A phenylalanine sits among leucines and charged side chains on the helical face of the target, the addiction module toxin RelE. An 82-residue minibinder is modelled against this face and a neighbouring strand.

Target sequence: MPKVHFTKQALSDLERIFQFLEQEALDFAITAGKEIVDATSILQRHPLIGRPAPHNLRELVISKGRSGYVAMYRFLPAKDRIDILAIRHQRECGFID

Starting design: SEELKKTYVALLLAFLLNRLERMGPKNRKKFREFKRKAEAALDNEDTTFEQFREIFEIGKEVAGKEPKARRLVEVALAEIDQ

This is the structural model for those sequences.
């Protein structure tokens, strides 16, 4: 199964999301962080499940209750690896942040 | 998976570092030790769970009784122990 790797940019996006949610409740941020990271495990069994995006990228929609997130990723079959490149909140505009 | 668990533990460490830095901790020497080790671990994909645990224990000492920092440490140590 391919290895899921979060890039520095993806980790930075998670930090930004965490800081935003923490303003409402710390446990909201803790839970969201865990759920987003765990939701990417589907890509190990189904690396092509995300919708296609430009430049040979894909988007994984992560829905958790009333919240939604999108993970931009690429599958690198030669390296048996998936890179999570960016994460955004679904409620807002695309990956402008 | 073990890689995703490590990613989440690293994320919690980054959150704790940011919180303690903004807090301006009284024990500045211990905070500098924590920050140095935390930044090294965040830049090293091969950091072990035992190394993360050591760093969180130092962070716990720096946090004192601050409830949000203590909660972050609690969650991270529980995650490591799973």
């Amino acid at each position: 199964m391919p290895k899921v790797h979060f890039t520095k940019q993806a980790l930075s996006d998670l930090e930004r999301i965490f800081q935003f949610l923490e303003q409402e409740a710390l446990d909201f941020a803790i839970t969201a962080g865990k759920e987003i990271v765990d939701a990417t495990s589907i890509l190990q069994r189904h690396p092509l499940i995300g919708r296609p995006a430009p430049h040979n990228l894909r988007e994984l929609v992560i829905s958790k209750g009333r919240s939604g997130y999108v993970a931009m990723y690429r599958f690198l079959p030669a390296k048996d690896r998936i890179d999570i490149l960016a994460i955004r909140h679904q409620r807002e505009c695309g990956f402008i942040d | 998976s073990e890689e995703l668990k490590k990613t989440y533990v690293a994320l919690l460490l980054a959150f704790l570092l940011n919180r303690l830095e903004r807090m301006g901790p009284k024990n500045r020497k211990k905070f500098r030790e924590f920050k140095r080790k935390a930044e090294a671990a965040l830049d090293n994909e091969d950091t072990t769970f035992e190394q993360f645990r050591e760093i969180f224990e130092i962070g716990k000492e720096v946090a004192g009784k601050e409830p949000k920092a203590r909660r972050l440490v609690e969650v991270a140590l529980a995650e490591i122990d799973q």

Every structure and outcome here reflects a computed view of the interface, not a laboratory measurement. Each design is made from the best design so far, and only improvements carry forward.

## Tyr8 and Asn18

With glutamate in place of Tyr8 and leucine in place of Asn18, does the binder gain or lose affinity?

Predicted affinity falls sharply. Tyr8 hydrogen-bonds to the target's Ile30 backbone and lies against Gly33 and Lys34. Glutamate loses that bond and approaches the like-charged Asp38, while Leu18 meets target Glu15 and Gln19. Repulsion may contribute, but neither edit is isolated.

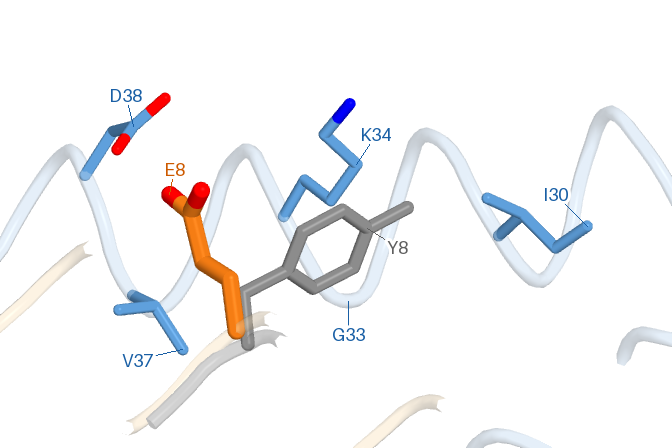
Glutamate (orange) in place of Tyr8 (gray), with target Ile30, Lys34 and Asp38 (blue). The close-ups each come from a single predicted structure, whose polar contacts are dashed; the description keeps to bonds found in a majority of the models.

## Arg71 and Glu79

Do valine in place of Arg71 and aspartate in place of Glu79 make the binder stick better?

No, predicted binding is far worse. Valine still touches target Leu26 but cannot keep arginine's salt bridge to Asp27. Asp79 retains the bridge to target Lys34, while binder Tyr8 loses its backbone hydrogen bond.

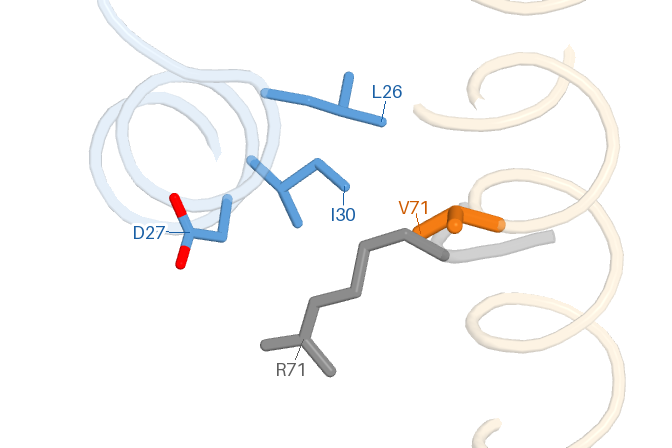
Valine in place of Arg71, with target Leu26, Asp27 and Ile30.

## Leu11 and Arg71

Does the binder's isoleucine in place of Leu11, with leucine in place of Arg71, improve, impair or maintain binding?

It is predicted to impair binding greatly. Ile11 keeps target Leu14 but trades Glu15 for the target's own Leu11. Leu71 adds contact with target Ile30 but loses the Asp27 bridge, again suggesting that this charge pair matters.

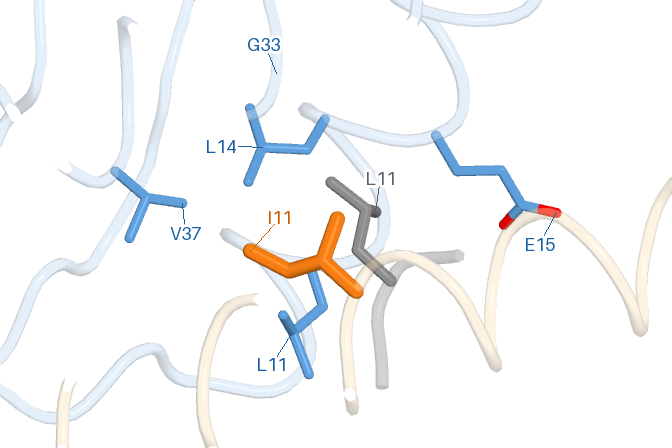
Isoleucine in place of binder Leu11, with target Leu11, Leu14 and Glu15.

## Glutamine at 4

Does glutamine in place of Leu4 raise or lower affinity?

It lowers predicted affinity. Leucine nestles against target Val4, Val37 and Ser41. Glutamine hydrogen-bonds to Ser41 but leaves the valines, apparently a poor exchange for nonpolar contact.

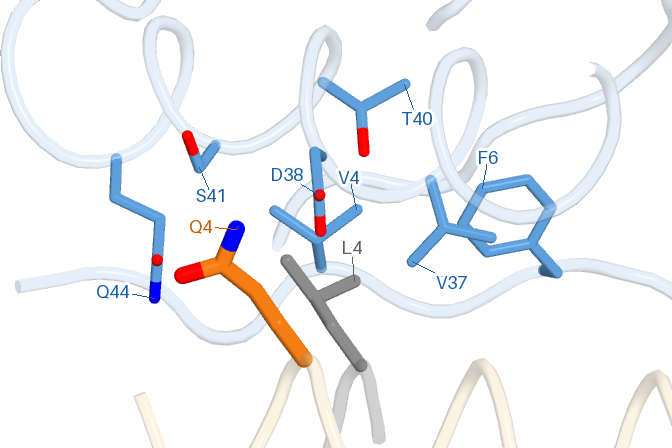
Glutamine in place of Leu4, with target Val4, Val37 and Ser41.

## Lysine at 4

Does lysine in place of Leu4 tighten binding?

No, modelled binding is much worse. Of leucine's target partners, only Ser41 remains, and binder Tyr8 loses its hold on target Ile30 and Gly33. The valine patch seems to suit a charge even less than an amide.

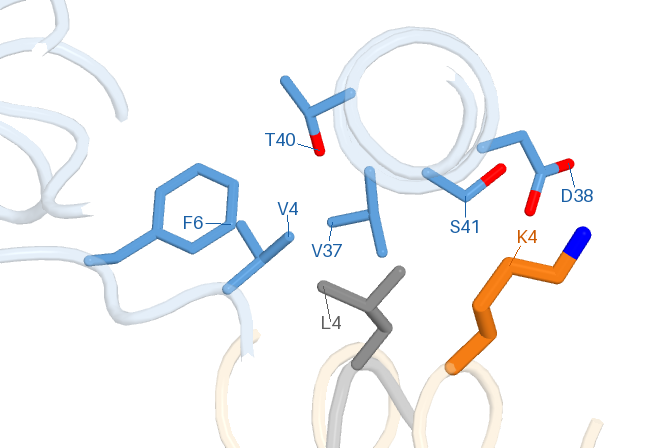
Lysine in place of Leu4, with target Val4, Val37 and Ser41.

## Tyr8 alone

Would you estimate that glutamine in place of Tyr8 improves, impairs or maintains binding?

It impairs predicted binding. Glutamine hydrogen-bonds to target Lys34 and Asp38 and touches Val37, but gives up Gly33 and the Ile30 backbone. A flat ring probably fits better over the surface that glycine leaves open.

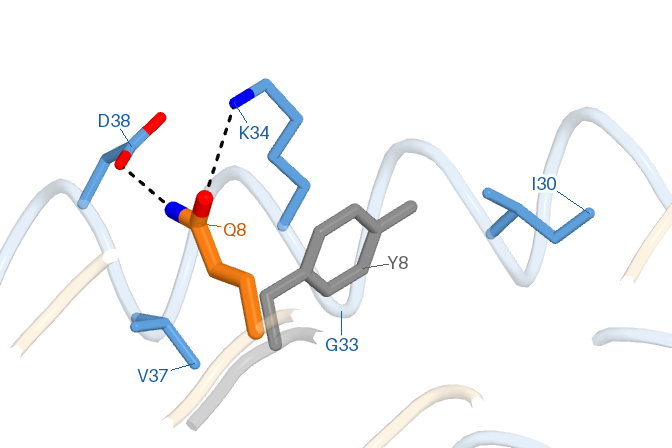
Glutamine in place of Tyr8, with target Gly33, Lys34 and Asp38.

## Aspartate at 79

With only aspartate in place of Glu79, is affinity gained or lost?

The design loses predicted affinity. Glutamate rests against target Lys34 and forms a salt bridge with it, whereas the shorter aspartate finds no lasting partner here. Binder Leu72 also loses contact with target Leu26.

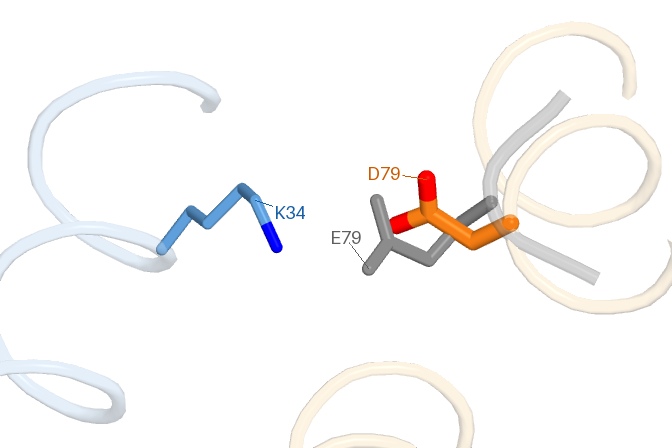
Aspartate in place of Glu79, with target Lys34.

## Thr7

Does glutamine in place of Thr7 help the binder stick?

No, computed binding is worse. Threonine fits against target Phe6 and Val37. Glutamine stays on Phe6 and hydrogen-bonds to its backbone but loses Val37, suggesting that a compact residue better suits this junction of strand and helix.

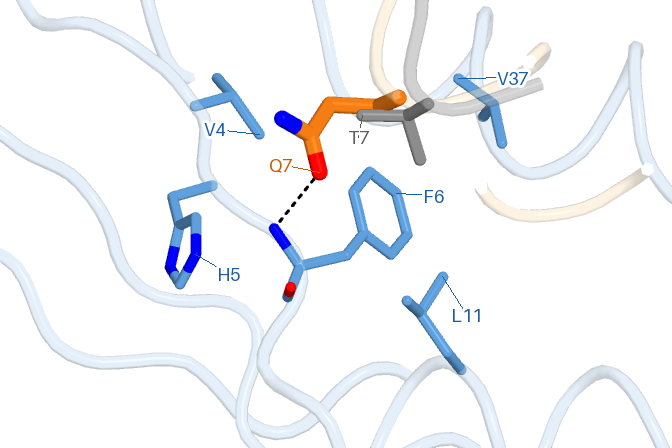
Glutamine in place of Thr7, with target Phe6 and Val37.

## Glu2 and Glu66

Do valine in place of Glu2 and aspartate in place of Glu66 improve, impair or maintain binding?

They improve predicted binding, and both carry forward. Neither position holds a target contact before or after. Target Glu22 switches its salt bridge from binder Arg19 to Lys68, but the contacts do not clearly explain the gain.

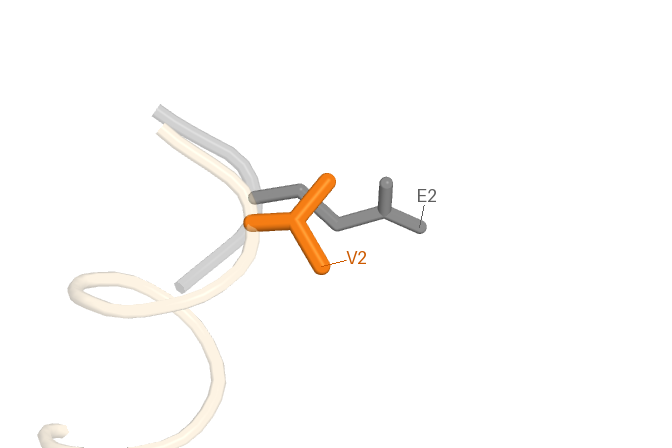
Valine in place of Glu2, with no target residue close enough to draw.

## Asp43 and Lys68

With leucine in place of Asp43 and arginine in place of Lys68, does affinity rise or fall?

Predicted affinity falls. Leucine only grazes target Lys8, where aspartate makes a salt bridge. Arg68 keeps lysine's bridge to target Glu22 and its Leu26 contact, while binder Leu72 loses target Phe18. Either loss could contribute.

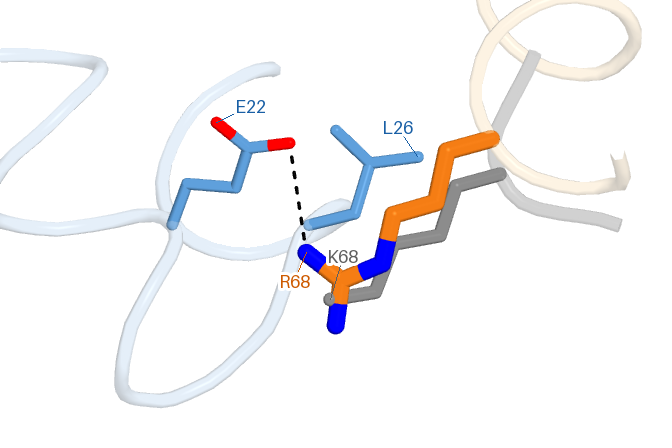
Arginine in place of Lys68, with target Glu22 and Leu26.

## Phe15

Does glycine in place of Phe15 make the binder stick better?

Yes, predicted binding improves, and the edit carries forward. Phenylalanine lies against target Phe18, Gln19 and Glu22, while glycine only brushes Phe18. Binder Leu11 gains target Gly33, and Lys68 loses its Glu22 bridge. Glycine usually destabilizes helices, but removing the ring may let this one settle closer.

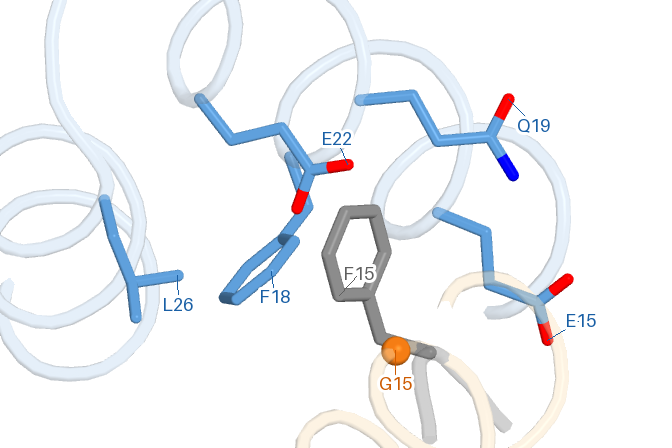
Glycine in place of Phe15, with target Phe18, Gln19 and Glu22.

## Valine at 79

Would you expect valine in place of Glu79 to improve, impair or maintain binding?

It roughly maintains predicted binding, although the salt bridge to target Lys34 disappears and valine finds no partner. The bridge seems dispensable here, so its loss alone may not explain aspartate's result in the starting design.

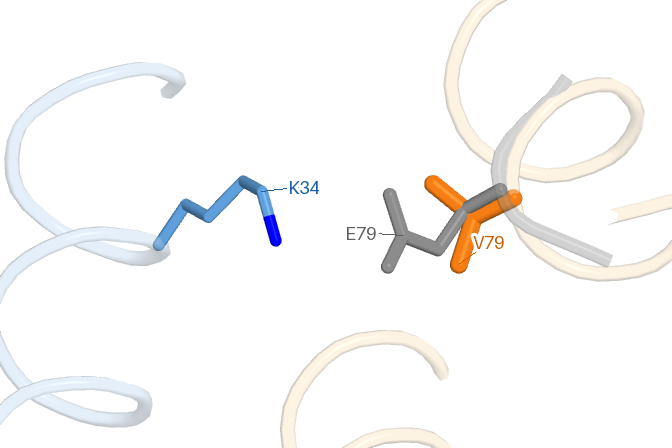
Valine in place of Glu79, with target Lys34.

## Ser1 and Leu72

With valine in place of Ser1 and glycine in place of Leu72, does the design gain or lose affinity?

It loses much of its predicted affinity. Position 1 skims target Gln44 either way. Leu72 fits among target Phe18, Leu26 and Ile30, and glycine reaches none of them, making the vacated hydrophobic patch the likelier cause.

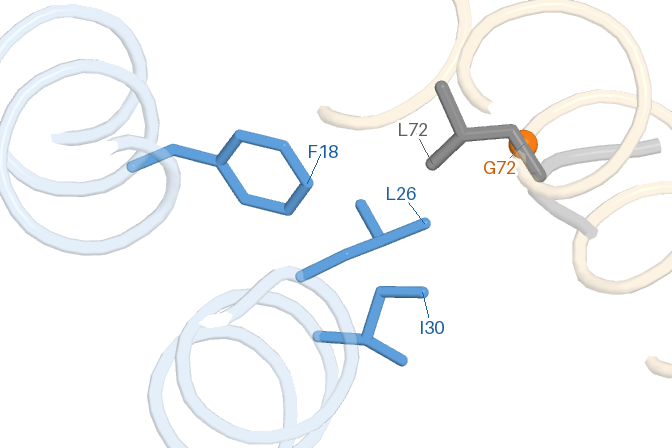
Glycine in place of Leu72, with target Phe18, Leu26 and Ile30.

## Arg22

Does glutamine in place of Arg22 strengthen binding?

No, predicted binding stays near that of the best design so far. Neutral glutamine drops the salt bridge to target Glu22 without replacing it, so that pairing probably adds little.

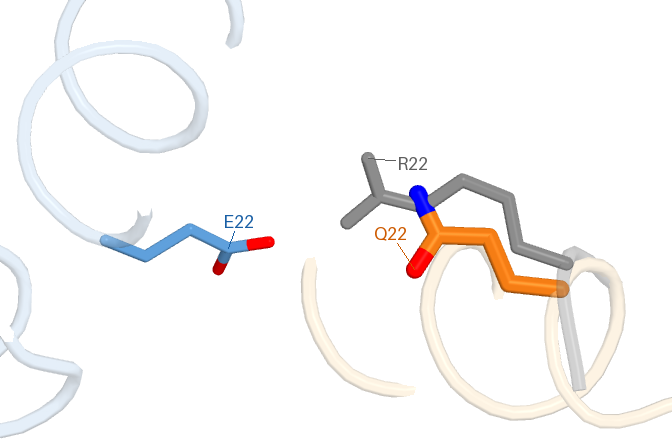
Glutamine in place of Arg22, with target Glu22.

## Leu12 and Leu72

Do phenylalanine in place of Leu12 and alanine in place of Leu72 improve, impair or maintain binding?

They severely impair predicted binding. Beforehand, Leu12 lightly touches target Phe18, and Leu72 covers Phe18, Leu26 and Ile30. The edited binder cannot be placed reliably, so its contacts are unknown. Alanine may be too small, though the added ring could also interfere.

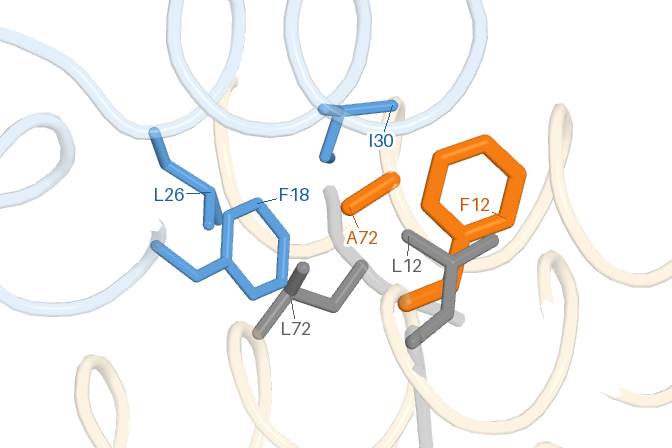
Alanine in place of Leu72 and phenylalanine in place of Leu12, with target Phe18, Leu26 and Ile30.

## Asn18 alone

Does valine in place of Asn18 raise or lower affinity?

Neither; predicted affinity is about unchanged. Asparagine skirts target Gln19 and Glu22, while valine rests on Gln19, and binder Lys68 regains its Glu22 bridge. This position appears peripheral.

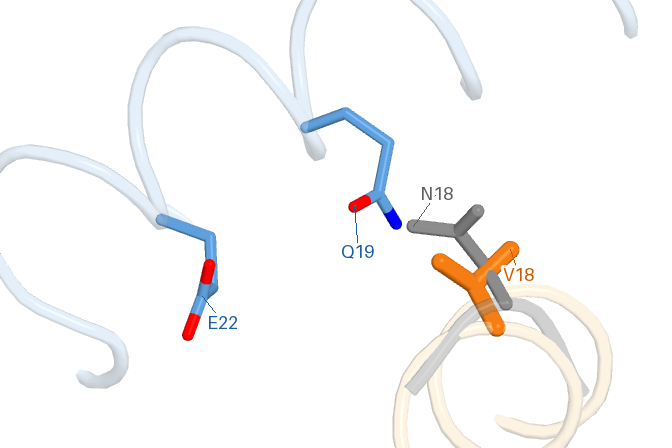
Valine in place of Asn18, with target Gln19 and Glu22.

## Ala14

Does glutamine in place of Ala14 give a firmer hold?

No, modelled binding stays roughly level. Both side chains touch target Glu15. Binder Asn18 gains a hydrogen bond to Glu15, perhaps offsetting the contacts that binder Leu11, Asp43 and Glu45 lose with target Glu15, Lys8 and His5, respectively.

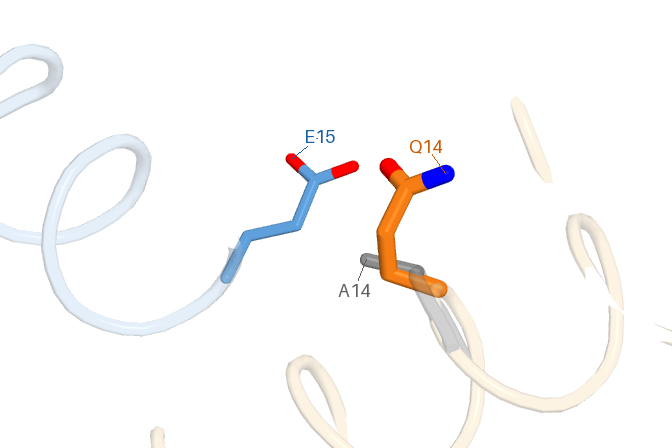
Glutamine in place of Ala14, with target Glu15.

## What the target wants

The best design overall has valine in place of Glu2, glycine in place of Phe15 and aspartate in place of Glu66. It is predicted to bind far better than the start, with a confidently modelled interface.

Final sequence: SVELKKTYVALLLAGLLNRLERMGPKNRKKFREFKRKAEAALDNEDTTFEQFREIFEIGKEVAGKDPKARRLVEVALAEIDQ

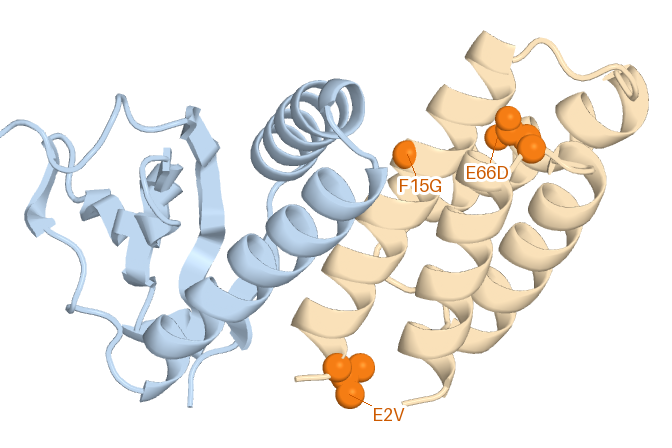
The final complex, with the target pale blue, the binder pale orange and changed side chains as orange spheres.

The predictions favor a binder with nonpolar Leu4 against the target's valines, compact Thr7 beside target Phe6, and aromatic Tyr8 over target Gly33, bonded to the Ile30 backbone. Paired edits suggest, less directly, keeping a bulky hydrophobic residue at 72 for target Phe18, Leu26 and Ile30, leucine at 11 for Leu14, a positive charge at 71 for Asp27, and a negative one at 43 for Lys8.

They favor glycine over phenylalanine at binder position 15, and tolerate glutamine at 14 or 22 and valine at 18 or 79. They disfavor aspartate at 79, designs that shrink Leu72, and trading a close fit at 4, 7 or 8 for long polar side chains, even ones that make new hydrogen bonds.